# Changes to a minibinder against enterobactin synthase component B

The target is enterobactin synthase component B.

Target sequence: MSKQKKALLIIDMINDFDFEMGHVLAEKTEQMTNKILALKQHAFKENWPIIYINDHYGLWKADIQAVMETCKNERSAPILEKMTPSKDNYFLIKPKHSAFYGTALETLLNELGVEDIILTGIAGNICVLFTANDAYMREYNLIVPKDCIASNDDRDNDYALTMMENVLLAKITTAKEITNENQT

Starting binder sequence: SAEEEYQKLLKEFLKLMRQIVRLLLGDDDDDDDDDDDDDDVDYGGLSPAERAEKLKELMPKWNSLMAQF

A model of the two together, with the target as the first chain:
């Protein structure tokens, strides 16, 4: 654990997609689940903490199984199948868009000695971007695999990535590039 | 309503993000996904100095808006 300076954050992937344009986001999200799964496998190999930060869906007891059951439907099922947290993963409930706001995330990251954050999840232009902004303000190094974030609109997703790179100083990369860096 | 006010705030945020990105890239992309008149500026027609000046104007708005979320 003394070499662990990176954490993999997975934002709002346990999701019911029950909103206007939810079917669009669900389709885009499903297309990237194998890439996030590859990152989880790599993070496990490298002993990087894996931290889910997820909307509460009214279930403030932080019961992973209850949240997953509440979110399960035809849109979400293929995603949930691959995105189930393991016992070794951390799981946080967030009250707002940013994974830092009103959560134990910063305290947890400090306890784990994390300096680098790999951000993944949905929506890229909302919860992911707001989390990126909070991480930047807290001086974490941001790594964003562009093929592991999704938004309702691809152009808005690209705008969010441009903001992360040019304003929030994130390193924009891909899941494959991260998994090919076996020495880090 | 609170939901309507939230959706207005989100729409304002997305519009601001698009403006900043267009200025950063220097794009004069003609994608008009929004009929609000705040986006009718031809960003490709601005000089580099004009883009830089506009960015200075928008970044405080960005910081203020992000603090509300």
């Amino acid at each position: 654990m003394s070499k662990q300076k990176k954490a993999l954050l997975i934002i709002d992937m346990i999701n019911d997609f029950d909103f206007e344009m939810g079917h669009v986001l669900a389709e885009k999200t499903e297309q990237m689940t194998n890439k996030i799964l590859a990152l989880k496998q790599h993070a496990f190999k490298e002993n990087w903490p894996i931290i889910y930060i997820n909307d509460h869906y009214g279930l403030w007891k932080a019961d992973i199984q209850a949240v997953m059951e509440t979110c399960k439907n035809e849109r979400s099922a293929p995603i949930l199948e691959k995105m189930t947290p393991s016992k070794d993963n951390y799981f946080l409930i967030k009250p707002k868009h940013s994974a830092f706001y009103g959560t134990a995330l910063e305290t947890l990251l400090n306890e784990l000695g994390v300096e680098d954050i790999i951000l993944t999840g949905i929506a890229g232009n909302i919860c992911v971007l707001f989390t990126a902004n909070d991480a930047y303000m807290r001086e974490y190094n941001l790594i964003v695999p562009k093929d592991c974030i999704a938004s309702n609109d691809d152009r808005d997703n690209d705008y969010a990535l441009t903001m992360m790179e040019n304003v929030l100083l994130a390193k924009i990369t891909t899941a494959k590039e991260i998994t090919n860096e076996n020495q880090t | 309503s609170a939901e309507e006010e939230y959706q207005k705030l989100l729409k304002e945020f997305l519009k601001l993000m698009r403006q900043i990105v267009r200025l950063l890239l220097g794009d004069d992309d003609d994608d008009d996904d929004d009929d609000d008149d705040d986006d009718d500026v031809d960003y490709g027609g601005l000089s580099p100095a004009e883009r830089a000046e506009k960015l200075k104007e928008l970044m405080p708005k960005w910081n203020s808006l992000m603090a509300q979320f």

All structures and binding effects here are computed estimates, and experiments would be needed to confirm them.

Variant 1. I20Y/V21N replaces neighbouring aliphatic residues in the binder's first helix with an aromatic and a polar amide. The starting design, which serves as the running best, has no reliably modelled position on the target, so neither old residue has known partners. The pair is predicted to be deleterious. The variant's placement is also uncertain, and the effects of the changes cannot be separated.

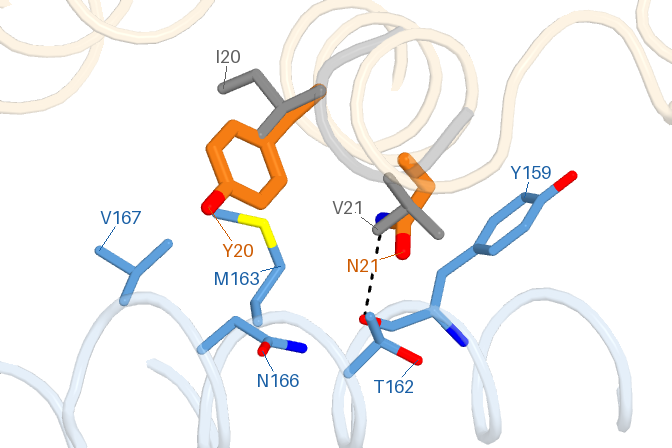
I20Y/V21N is shown with target Y159, T162, M163, N166 and V167, with old side chains in gray, new ones in orange and target residues in blue. Throughout, dashed lines are the polar contacts of just the one model drawn; the text follows the consensus of the predictions, so the two can differ.

Variant 2. Y6S/L25T puts small hydroxyl side chains in place of larger ones near either end of helix 1, where no contacts can yet be assigned. The modelled interaction is about unchanged. With the binder still not settled on the target, this says little about either position.

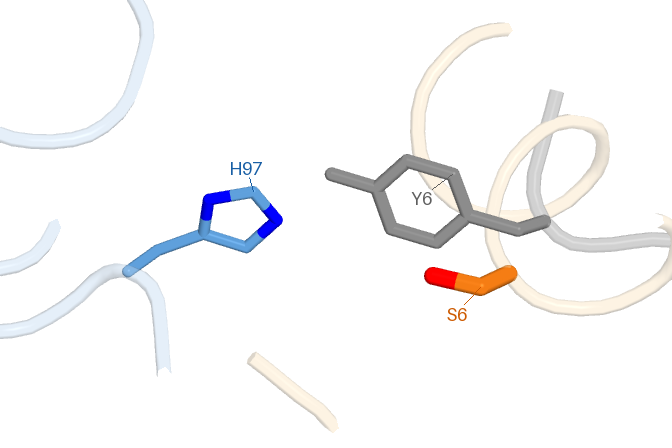
Y6S is shown with target H97.

Variant 3. V21F alone enlarges a helix 1 valine of unknown contacts to an aromatic ring. The variant is expected to be a weaker binder. Its docking remains uncertain, though a shortage of room at position 21 is one possible explanation.

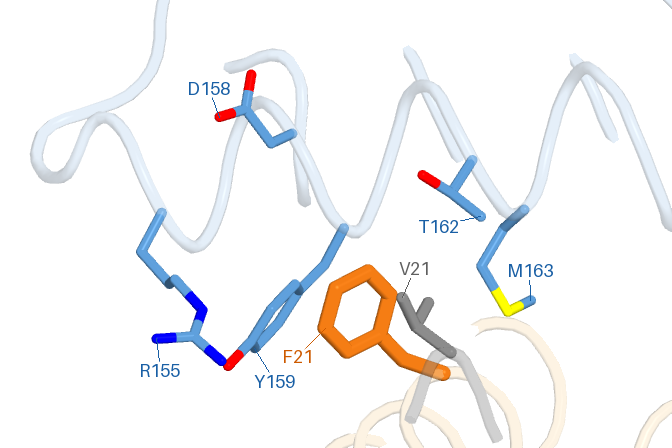
V21F is shown with target R155, D158, Y159, T162 and M163.

Variant 4. L25Q/D31S/F69M makes a helix 1 leucine polar, removes a charge from the acidic loop between the helices and swaps the terminal ring for a flexible chain. None of the old residues has established partners. The set is predicted to be neutral, and no dependable interface emerges.

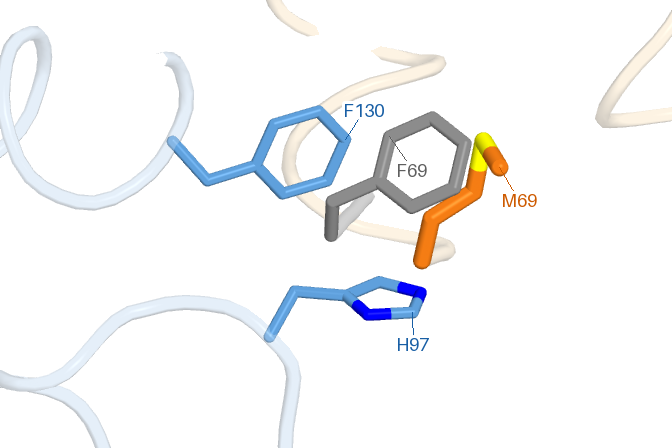
F69M is shown with target H97 and F130.

Variant 5. D31E/S64A lengthens a loop acid and removes a hydroxyl from helix 2, both at positions with undefined contacts. It ranks about level with the starting design. The changes are chemically mild and leave the binder's placement unresolved.

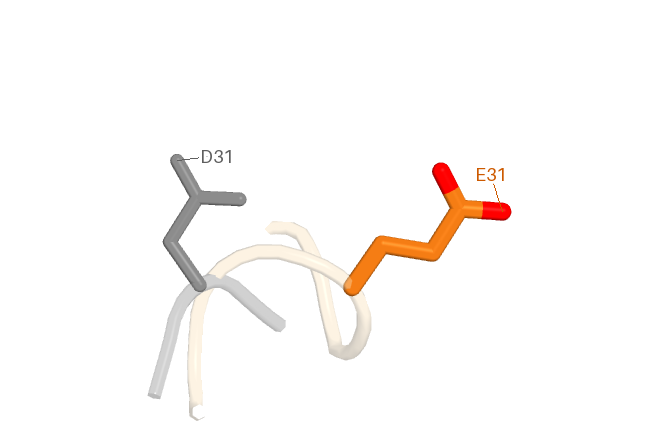
D31E is shown with the old binder laid onto the new pose and no target residue near enough to draw.

Variant 6. M59L exchanges a helix 2 methionine, whose partners are unknown, for a branched hydrophobic residue of similar size. The change is predicted to be neutral. There is still no trustworthy complex in which to compare their packing.

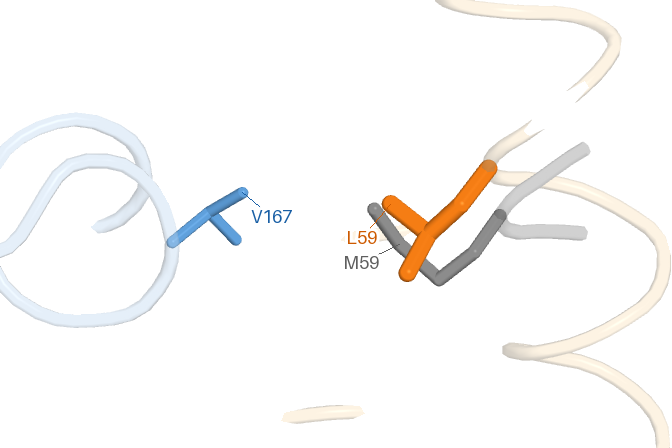
M59L is shown with target V167.

Variant 7. L14F/D33F/F69H adds aromatic rings to helix 1 and the loop and makes the terminal ring more polar. The old residues have no assignable contacts. Predicted binding stays much the same, and the added hydrophobic surface does not anchor the binder.

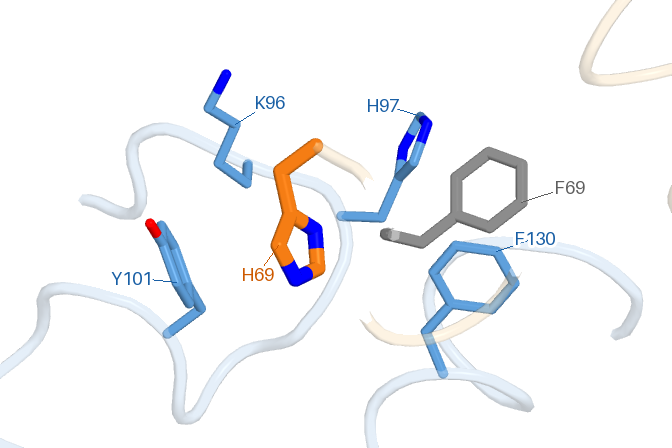
F69H is shown with target K96, H97, Y101 and F130.

Variant 8. M17Y replaces a flexible helix 1 side chain, also without known partners, with a rigid phenol. The modelled interaction gets weaker. The ring may be harder to accommodate, but the pose is too uncertain to show why.

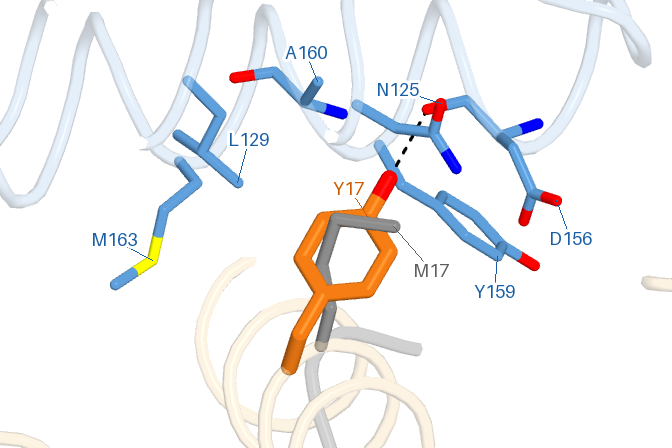
M17Y is shown with target N125, L129, D156, Y159, A160 and M163.

Variant 9. V21A trims the helix 1 valine, still without defined contacts, to a methyl group. This is predicted to be strongly beneficial and becomes the running best. The binder now has a well-defined pose, with A21 against target Y159 and T162. A small side chain probably lets helix 1 lie close to this target helix, which fits the poorer results with phenylalanine and, in a paired change, asparagine. Alanine also favors helix formation more than valine does.

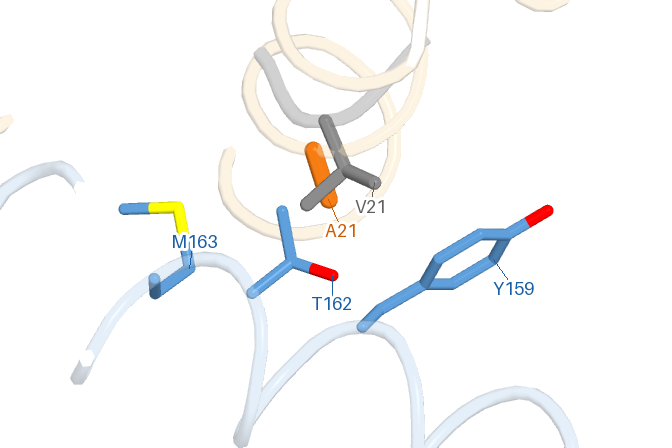
V21A is shown with target Y159, T162 and M163.

Variant 10. L24N makes a polar residue of the helix 1 leucine that rests on target T162 and N166. It ranks lower than the running best. N24 still reaches N166 but loses T162, and a new hydrogen bond from binder W62 to target N133 does not compensate. Hydrophobic bulk against the threonine's methyl group is probably what the amide fails to supply.

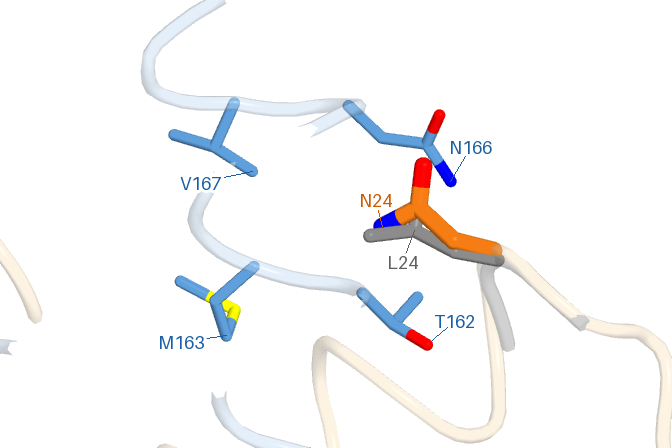
L24N is shown with target T162, M163, N166 and V167.

Variant 11. E5R/F13Y/A21V alters helix 1, where E5 has no lasting target contact, F13 lies against target L129 and F130, and A21 meets Y159 and T162. The variant is expected to be a much weaker binder. R5 finds no steady partner, while Y13 keeps F130, leaves L129 and hydrogen bonds to the backbone of target N125. V21 additionally touches M163. Binder M17 shifts from L129 and A160 toward Y159, R22 loses its packing on Y159, and F69 gains H97. Given variant 9, the likeliest cause is that valine displaces the helix, although it is not isolated here.

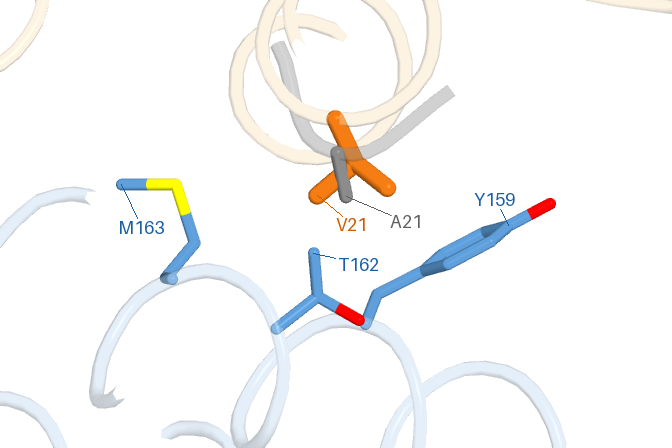
A21V is shown with target Y159, T162 and M163.

Variant 12. M17F/F69L changes the methionine nestled among target N125, L129, D156 and A160, along with the terminal phenylalanine that touches F130. The modelled interaction gets much weaker. F17 keeps the old partners and adds Y159 and M163, while L69 keeps F130 and gains packing and a backbone hydrogen bond with H97. Binder L24 also reaches M163 and V167, but F13 loses L129, A21 loses T162 and R22 loses Y159. A ring at 17 may pry helix 1 out of its close fit, consistent with M17Y, though F69L could contribute.

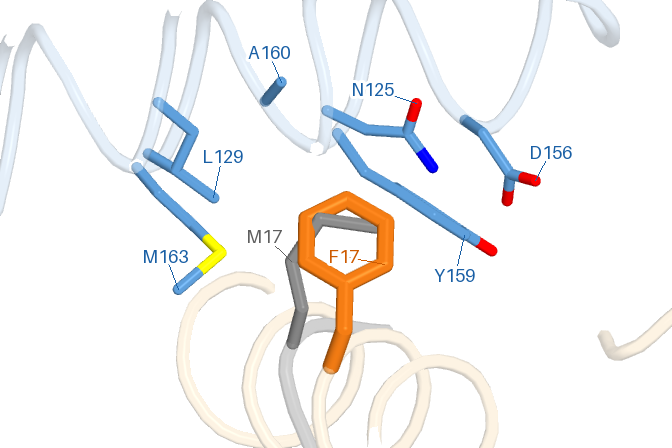
M17F is shown with target N125, L129, D156, Y159, A160 and M163.

Variant 13. L24I/D27E reshapes the leucine on target T162 and N166 and lengthens a loop aspartate that has no persistent partner. The pair is predicted to be beneficial and is carried forward. I24 retains both contacts. E27 forms a salt bridge with target R155 and both hydrogen bonds to and packs against Y159, and binder W62 gains a hydrogen bond to N133. Glutamate's longer reach is a plausible reason for the gain, but neither change is tested alone.

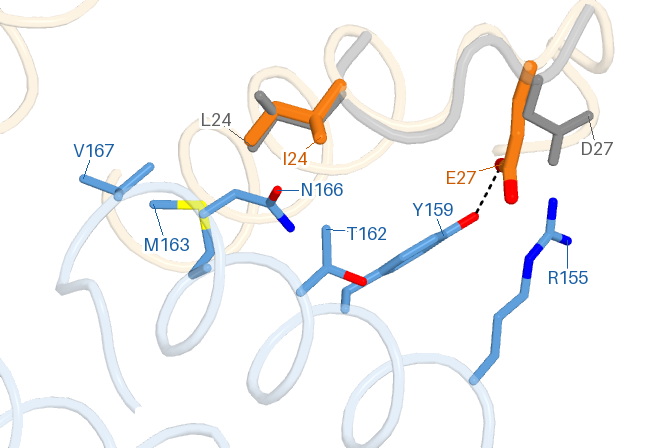
L24I/D27E is shown with target R155, Y159, T162, M163, N166 and V167.

Variant 14. L10M/F13Y/N63W changes L10 in helix 1 and N63 in helix 2, neither steadily touching the target, and F13, which packs against target L129 and F130. The variant is expected to be a stronger binder and becomes the running best. M10 reaches I126, and Y13 stays on F130 while hydrogen bonding to the N125 backbone. W63 lies against M137 and takes over the hydrogen bond to N133 from binder W62, and F69 gains H97. The broader hydrophobic coverage probably helps, though credit cannot be divided. F13Y is also in variant 11, which suggests it was not the main liability there.

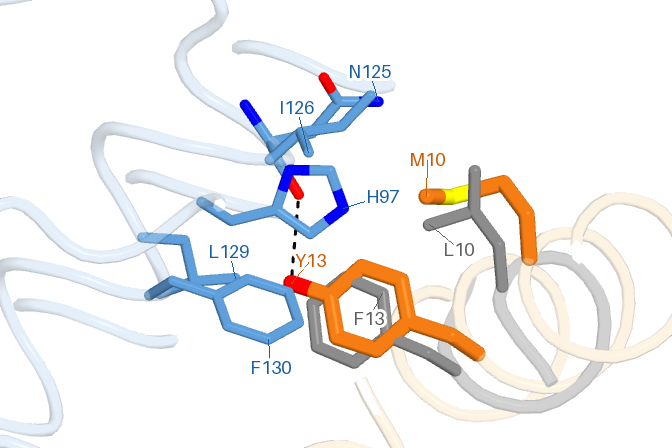
F13Y/L10M is shown with target H97, N125, I126, L129 and F130.

Variant 15. L23A/D31E/L65T alters a residue in each helix and one in the loop, none in steady contact with the target. The set is predicted to be neutral and is not kept. A23 and T65 remain off the interface, while E31 packs against target R155 and forms a salt bridge with it. An exposed charge pair from a probably flexible loop may be worth little.

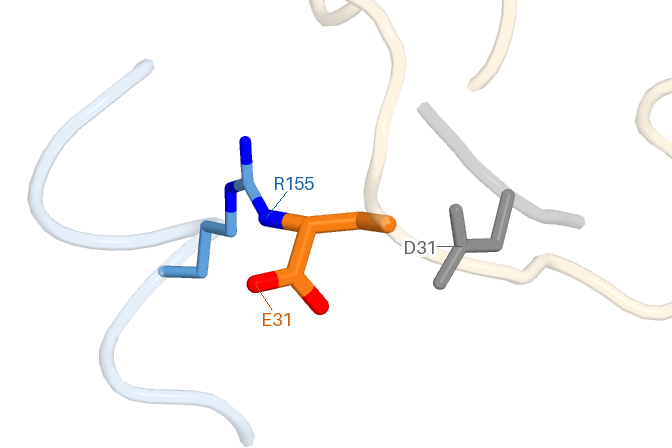
D31E is shown with target R155.

Variant 16. Y6S/L14N/M66L changes Y6, which packs against and hydrogen bonds to target H97, L14, which only grazes N125, and M66, which sits on F130 and N133. It ranks lower and is dropped. S6 loses H97, whereas N14 and L66 keep their predecessors' contacts and binder M17 gains Y159. Losing the tyrosine's interactions is the clearest candidate cause, though the other changes may contribute. Y6S is part of a neutral pair in variant 2, but that binder has no settled interface to lose.

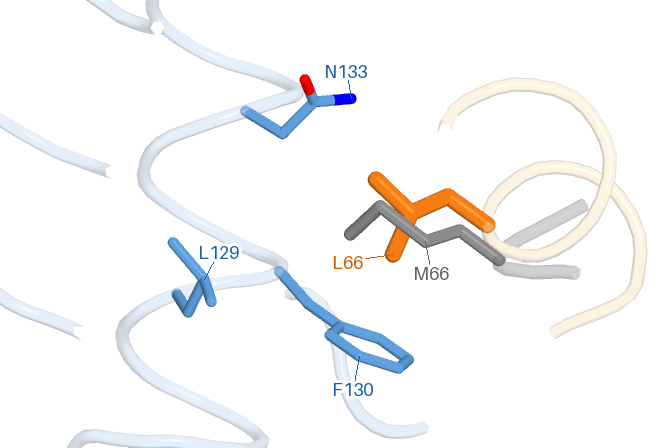
M66L is shown with target L129, F130 and N133.

The best design overall is variant 14, which carries L10M/F13Y/V21A/L24I/D27E/N63W. It ranks far higher than the start and has a confidently predicted interface.

Final binder sequence: SAEEEYQKLMKEYLKLMRQIARLILGEDDDDDDDDDDDDDVDYGGLSPAERAEKLKELMPKWWSLMAQF

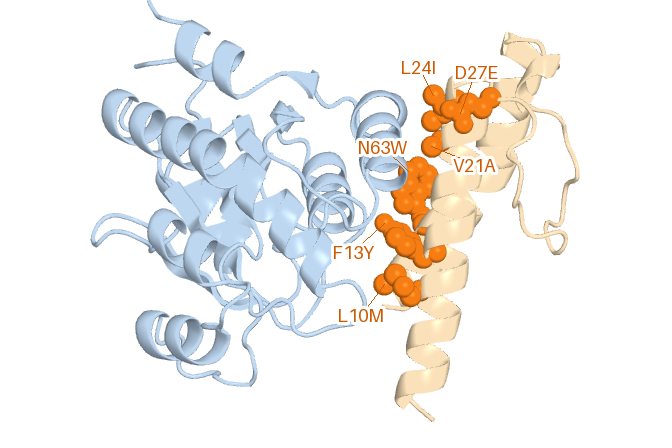
The final complex is shown with the target in pale blue, the binder in pale orange and the side chains that differ from the start as orange spheres.

For this target, the predictions favor a binder helix lying close against target Y159, T162 and M163. The clearest preference is for alanine at binder position 21. Around it, the favored design has flexible methionine at 17, among target N125, L129, D156 and A160, and aliphatic residues at 20, 24 and 25. Larger residues at 21, rings at 17 and asparagine at 24 are best avoided, even when they bring new contacts.

A second patch, around target H97, I126, L129, F130, N133 and M137, takes aromatic and methionine side chains: binder Y6, M10, Y13, W62, W63, M66 and F69, with M59 nearby on target V167. Y6, Y13 and W63 combine packing with hydrogen bonds. Support for these individual choices comes from modelled contacts and grouped changes, so it is less firm.

At the polar edge, binder R18 pairs with target D156, and R22 and E27 hydrogen bond to Y159. R22 also sits near the like-charged R155, and the E27 salt bridge to R155 does not persist in the final model. Adding a loop acid's salt bridge to R155 brings no predicted gain in the variant that does so at position 31, so the predictions favor securing the close helical fit first.